Engineer: The target is an addiction module component from Niabella, possibly a single domain of it.

Its sequence is: MENNRNNERIVSLQLSNDEAIVLLEWLINFNQEEHSGLFEDQSEKRALWNLEALLEKNVTEILNPDYLEILAKARERLRDDA

The starting minibinder is: NNEEEIKELKYNLRFLEERYSKAIDELEELAEENPGKREKIKETKKFLKKRLKKRSAFYRKRISELEKQQ

Backbone model:
């Protein structure tokens, strides 16, 4: 496999609406903090920031008047049974 | 490098500000069209403005820190 072709390859993933909502909320809070010692390389931080930006572009619920209720219900639906 | 990271942070900050400003404008239009929802929309606008202020401050602080390292 040629290395220069890897930079042009697109990987597509599918998330449920609940997964996207919960992940975006977590990423917003996580990326606003410094996490000394957590990352092996800066590219990991870049990947998380890019994921946040992509999700924010696609998840409108965070701007919804009922967002906190929407988030709570998304978490409930995704949470494993205790 | 810092120069590339600064450029991306500035782009993300501008995108965030534009998206929130658009959402706030849409809420103002919705309040005019739906007087019965005015109070709920007021609360949501307050939430969005507060979140935008906190997030914008984070991006600006990070940009400033990187620029000082150059």
């Amino acid at each position: 496999m040629e290395n220069n072709r890897n930079n042009e390859r697109i990987v597509s993933l599918q998330l449920s609406n609940d997964e996207a909502i919960v992940l975006l909320e977590w990423l917003i809070n996580f990326n606003q903090e410094e996490h000394s010692g957590l990352f092996e390389d800066q590219s990991e931080k870049r990947a998380l920031w890019n994921l946040e930006a992509l999700l924010e572009k696609n998840v409108t619920e965070i701007l919804n008047p009922d967002y906190l209720e929407i988030l709570a219900k998304a978490r409930e639906r995704l949470r494993d049974d205790a | 490098n810092n120069e590339e990271e600064i450029k991306e942070l500035k782009y993300n900050l501008r995108f965030l500000e534009e998206r929130y400003s658009k959402a706030i404008d849409e809420l103002e239009e919705l309040a005019e069209e739906n007087p019965g929802k005015r109070e709920k929309i007021k609360e949501t606008k307050k939430f969005l403005k507060k979140r935008l202020k906190k997030r914008s401050a984070f991006y600006r602080k990070r940009i400033s820190e990187l620029e000082k390292q150059q």

How does it sit?

Analyst: Structures and binding effects alike come from a computer model's assessment of the interface, not from measurement. Two binder helices lie against the target. Binder R19, Y20, A23 and L48 surround target L63, while binder L27 and T44 meet target P65. Binder R19, R51 and R55 form salt bridges to an acidic patch made of target E25, E52 and E56. This design is the reference until a variant outranks it.

Engineer: What does E26Y+L30M+E39G do to the binder?

Analyst: The predicted effect is neutral. Binder M30 reaches target P65, unlike the leucine, while binder positions 26 and 39 hold no lasting contact before or after.

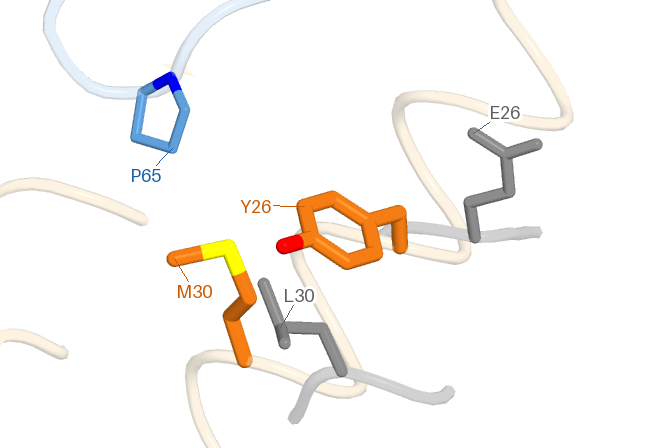
L30M and E26Y with target P65, showing old side chains in gray, new ones in orange and target residues in blue. The close-ups each come from a single predicted structure, whose polar contacts are dashed; only those that persist from model to model count as bonds in the text.

Engineer: And N12S+R19K+Y20F?

Analyst: That is a predicted loss, with no reliable placement on the target. Binder N12 only grazes target A53 in the reference, but R19 and Y20 both cover target L63, and R19 also bonds to target E56 and V59. Disturbing that pair may be the cost, though no mutation is isolated.

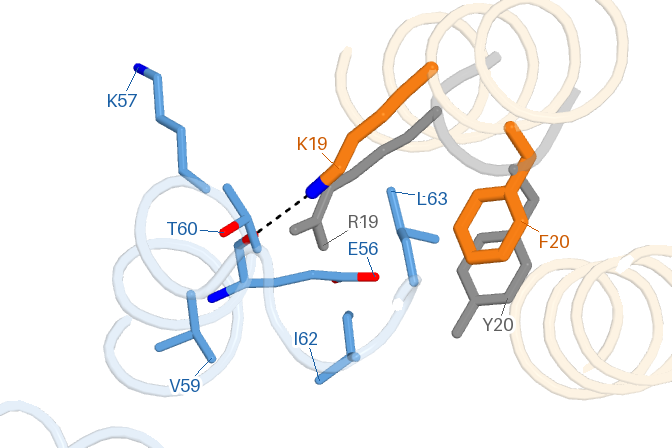
R19K and Y20F with target E56, K57, V59, T60, I62 and L63.

Engineer: What about T44N?

Analyst: It ranks about level. The threonine rests on target P65, whereas the asparagine's amide hydrogen-bonds to that proline's backbone and touches target L68, apparently an even trade.

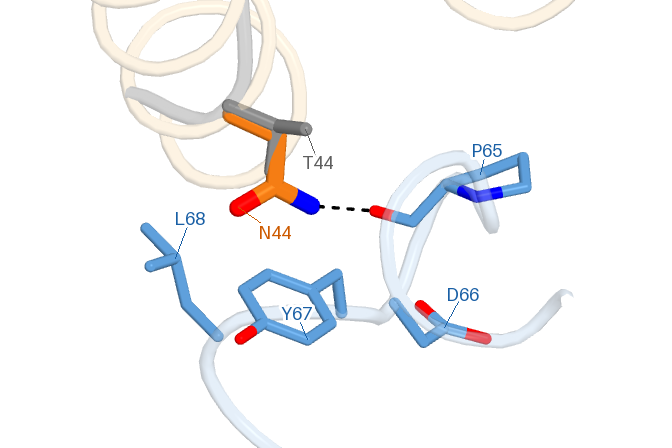
T44N overlaid near target P65, D66, Y67 and L68.

Engineer: How does R19Y fare?

Analyst: The ranking hardly moves. Tyrosine gives up the salt bridge to target E56 and the backbone hydrogen bonds but still covers target L63, suggesting that a charge is dispensable here.

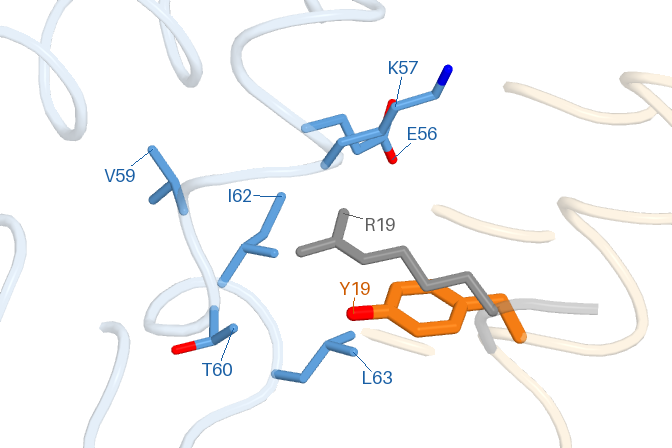
R19Y beside target E56, V59 and L63.

Engineer: And R19D+Y20V+R51A?

Analyst: This variant ranks lower, and its pose is uncertain. It puts an acid near target E56, shrinks a side chain covering target L63 and removes the partner of target E25. Any of these could contribute.

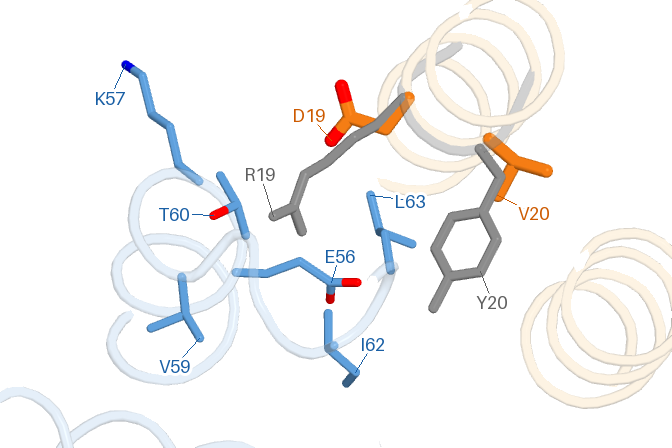
R19D and Y20V laid onto the reference pose near target E56, V59 and L63.

Engineer: What happens with K54Y?

Analyst: There is no clear predicted change. Both lysine and tyrosine merely brush target Q32, and binder R19 loses its packing against target E56.

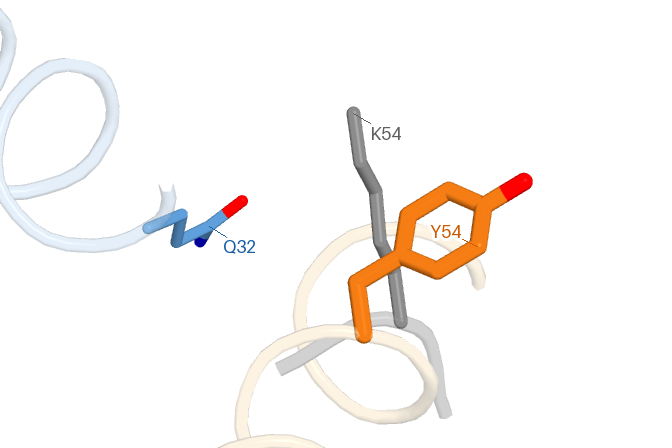
K54Y next to target Q32.

Engineer: And R51N?

Analyst: The predicted effect is negative, and no dependable pose emerges. Asparagine is short and neutral, so losing the arginine's salt bridge to target E25 is a likely cause.

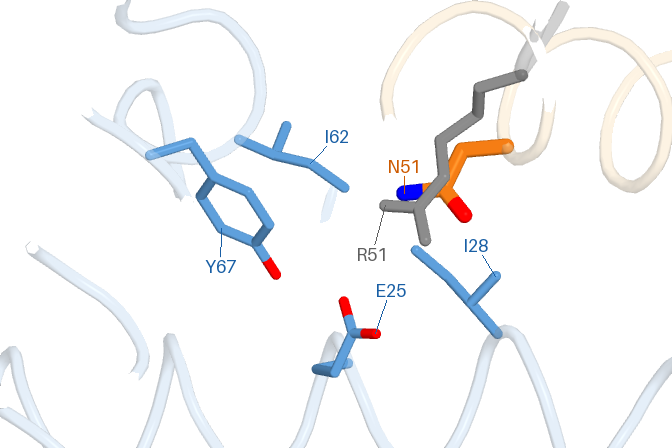
R51N with target E25, I28, I62 and Y67.

Engineer: What does L9Y do?

Analyst: It ranks alongside the reference. Leucine and tyrosine both lie against target W49, so the ring seems to add little. Binder R19 again loses its packing on target E56.

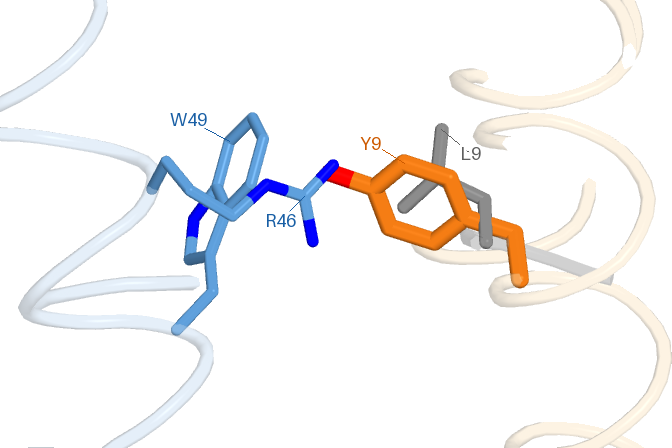
L9Y near target R46 and W49.

Engineer: How about F15W?

Analyst: The predicted effect is neutral. Tryptophan drops the phenylalanine's contact with target K57, and binder R19 loses both packing and salt bridge with target E56. Those contacts appear expendable.

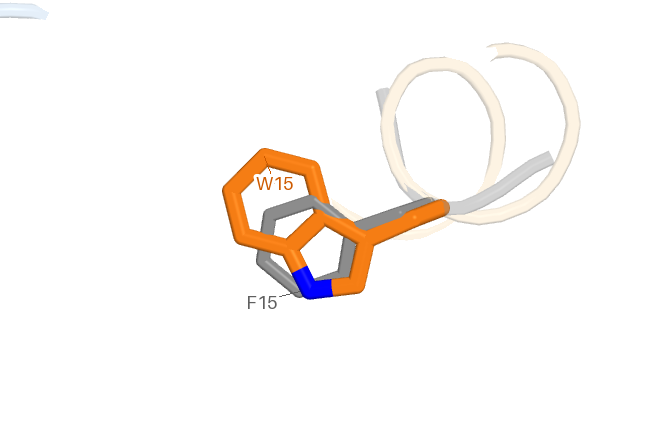
F15W overlaid, with no target residue close enough to draw.

Engineer: And E18Y+T44I+L48V?

Analyst: It gives a predicted loss and cannot be placed with confidence. Binder E18 has no stable contact in the reference, while T44 meets target P65 and L48 meets target L63. The shorter valine might leave a gap, but the three effects cannot be separated.

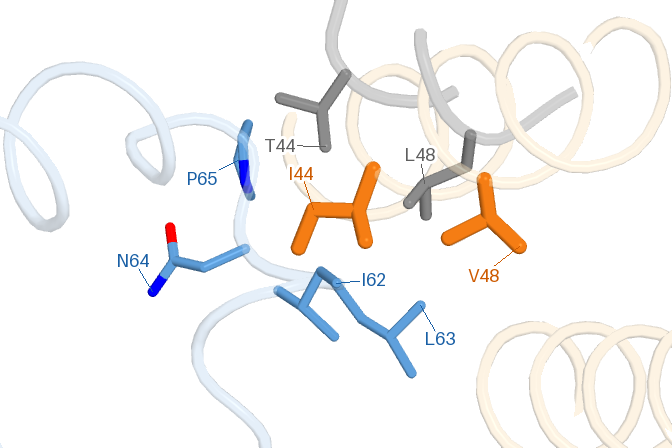
T44I and L48V with target I62, L63, N64 and P65.

Engineer: What about E3K?

Analyst: The rank is essentially unchanged. Neither side chain engages the target. Elsewhere, binder R55 picks up target Q32, and binder R19 stops packing on target E56.

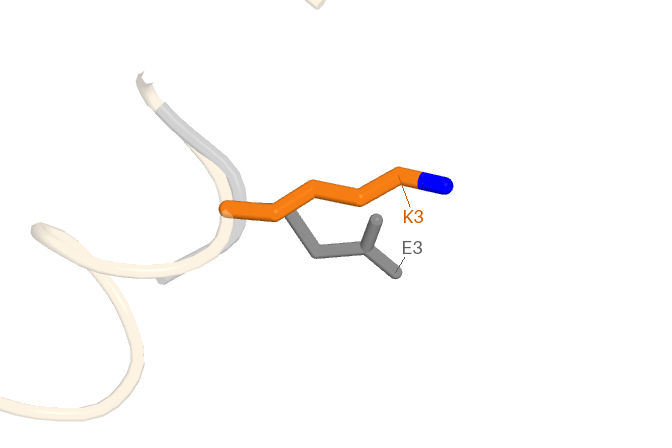
E3K overlaid, with no target residue in drawing range.

Engineer: And R51E?

Analyst: It ranks lower, with an unresolved pose. Glutamate would face target E25 with a like charge. Together with R51N, this suggests the site favors a long, positive side chain.

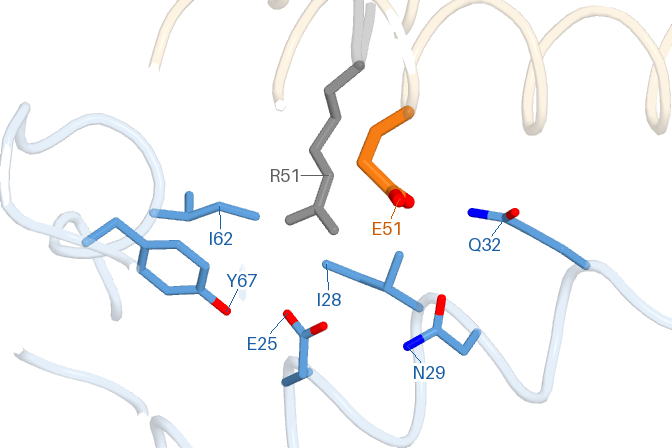
R51E with target E25, I28, N29 and Q32.

Engineer: What does L27H do?

Analyst: It brings a predicted gain and becomes the reference. Histidine sits on target P65 as leucine does, so that contact alone doesn't explain it. Binder E43 now meets target L68, and binder R51 hydrogen-bonds to target N29. These may offset binder K40 losing its bridge to target D66 and binder R19 losing some contact with target E56.

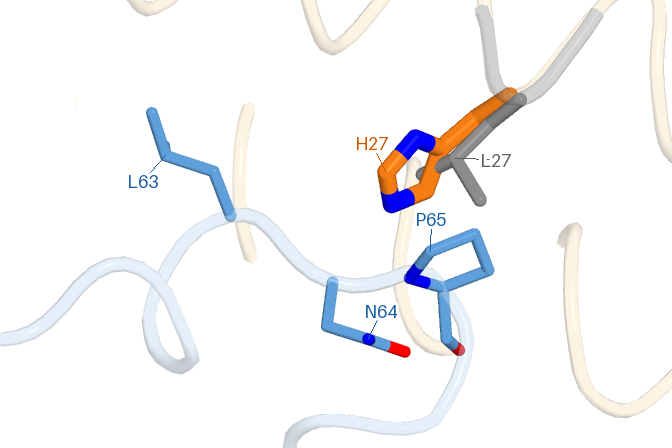
L27H overlaid near target L63, N64 and P65.

Engineer: With H27 in place, how does R19L fare?

Analyst: The predicted effect is negative. Leucine keeps target L63 but cannot bridge to target E56. Binder Y20 leaves target L63 and binder R51 loses target N29, although binder F15 and F58 gain contacts. Since tyrosine is tolerated in the starting design, reach or a polar tip may matter more than charge.

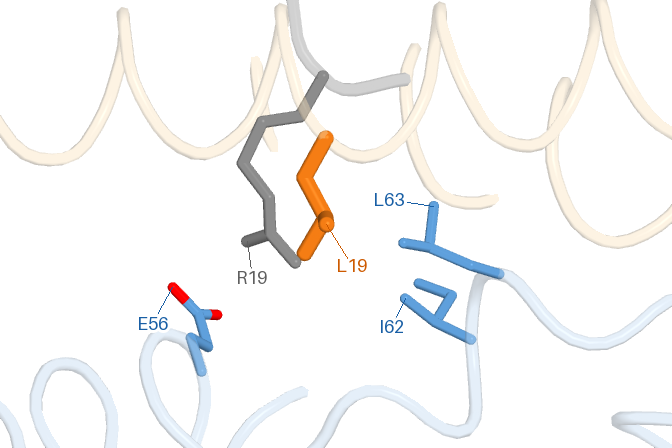
R19L beside target E56, I62 and L63.

Engineer: And R51M+R55E+F58Q?

Analyst: This is a large predicted loss, without a trustworthy pose. Both arginines pairing with target E25, E52 and E56 disappear, one replaced by an acid, and the ring on target Q32 goes too. Charge mismatch is a plausible reason.

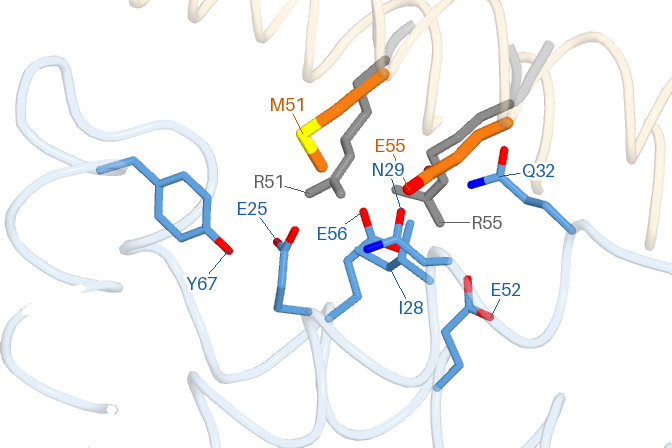
R51M and R55E laid onto the reference pose near target E25, I28, E52 and E56.

Engineer: What about T44N on this reference?

Analyst: It ranks higher and is carried forward with H27. Asparagine stays against target P65 and shifts the backbone hydrogen bond from there to target N64. Binder N12 and F15 engage target K57, binder R19 regains the backbone of target E56, and binder E43 leaves target L68. The same mutation is neutral with L27, so its value seems to depend on its surroundings.

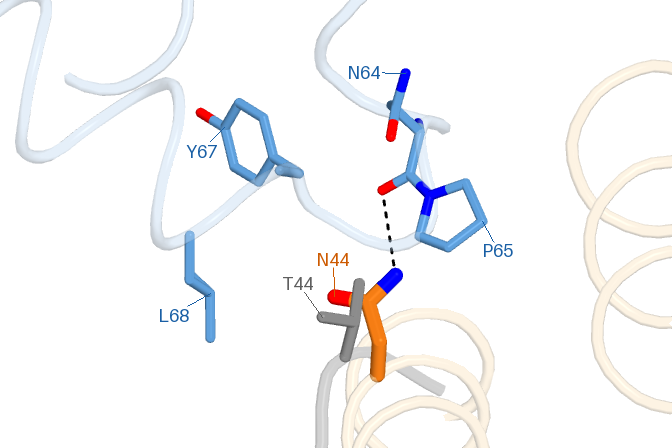
T44N with target N64, P65, Y67 and L68.

Engineer: How does Y11H+F15M+R55F do?

Analyst: It ranks lower. Binder F55 keeps target I28 and lies against target E52 and E56, but cannot form the arginine's salt bridges. Binder positions 11, 12 and 15 also lose touch with target K57. New hydrogen bonds, including binder Y20 to target E56, apparently don't make up for these combined losses.

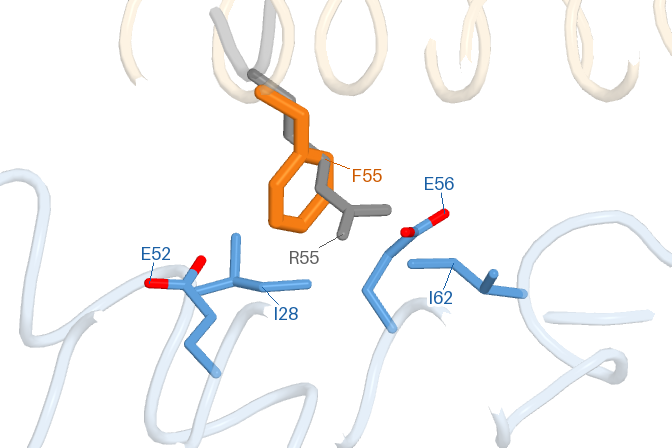
R55F overlaid near target I28, E52, E56 and I62.

Engineer: And N12I+R51N+R55N?

Analyst: The predicted effect is strongly negative, and the binder's position is uncertain. Isoleucine cannot keep the side-chain hydrogen bond to target K57, and the asparagines offer the target's acidic patch no countercharge. This fits the other losses involving binder R51 and R55.

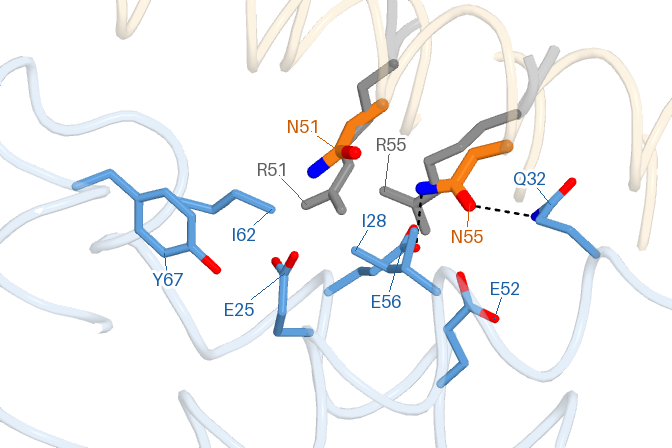
R55N and R51N with target E25, I28, E52 and E56.

Engineer: What does K37R+F58A+R62Q do?

Analyst: It gives a large predicted gain and becomes the reference. In the binder's loop, R37 forms a salt bridge to target D66 that the lysine lacks. Binder A58 loses target N31 but keeps Q32 and W49. Binder Q62 stays on target W49 and hydrogen-bonds to target R46, which the old arginine may repel.

Binder Y59 also reaches target W49, and binder K61 pairs with target E34, though binder E65 comes close to that same acid and binder E5 stops packing on target R46. The small alanine might let the helix settle closer, but the credit belongs to the set.

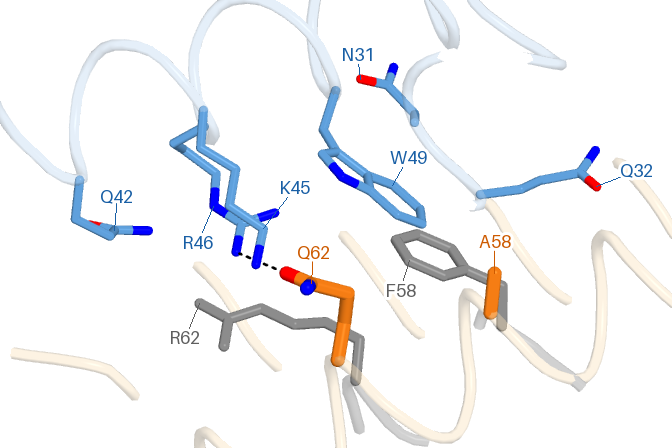
F58A and R62Q with target N31, Q32, R46 and W49.

Engineer: Which design ranks highest overall?

Analyst: The one carrying L27H+K37R+T44N+F58A+R62Q. It ranks far above the start, and its predicted interface is confident.

Its sequence is: NNEEEIKELKYNLRFLEERYSKAIDEHEELAEENPGRREKIKENKKFLKKRLKKRSAAYRKQISELEKQQ

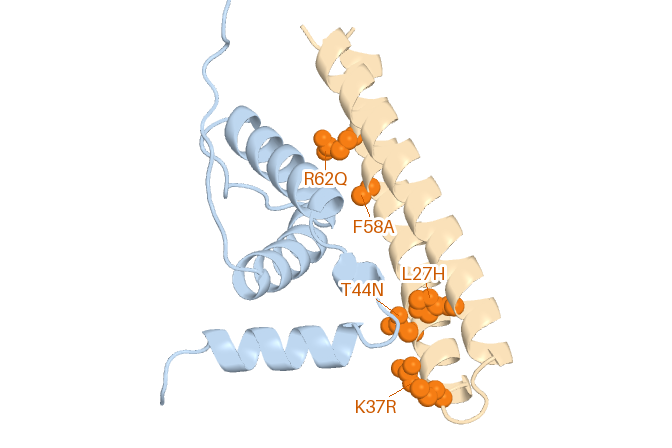
The final complex, with the target in pale blue, the binder in pale orange and side chains that differ from the start as orange spheres.

Engineer: So what does this target want from a binder?

Analyst: The predictions favor long, positive side chains at binder positions 51 and 55, lying across target I28 to reach E25, E52 and E56. They also favor enclosing target L63 with binder R19, Y20, A23 and L48. Around target P65, they prefer histidine at binder position 27 and, alongside it, asparagine at 44 to bond with the target backbone. As a group, arginine at 37, alanine at 58 and glutamine at 62 suit target D66, W49 and R46.

The predictions argue against removing binder R51, especially together with R55, against putting acids opposite the acidic patch, and against leucine at binder position 19. Larger aromatics at binder positions 9, 15 and 54 bring no predicted gain.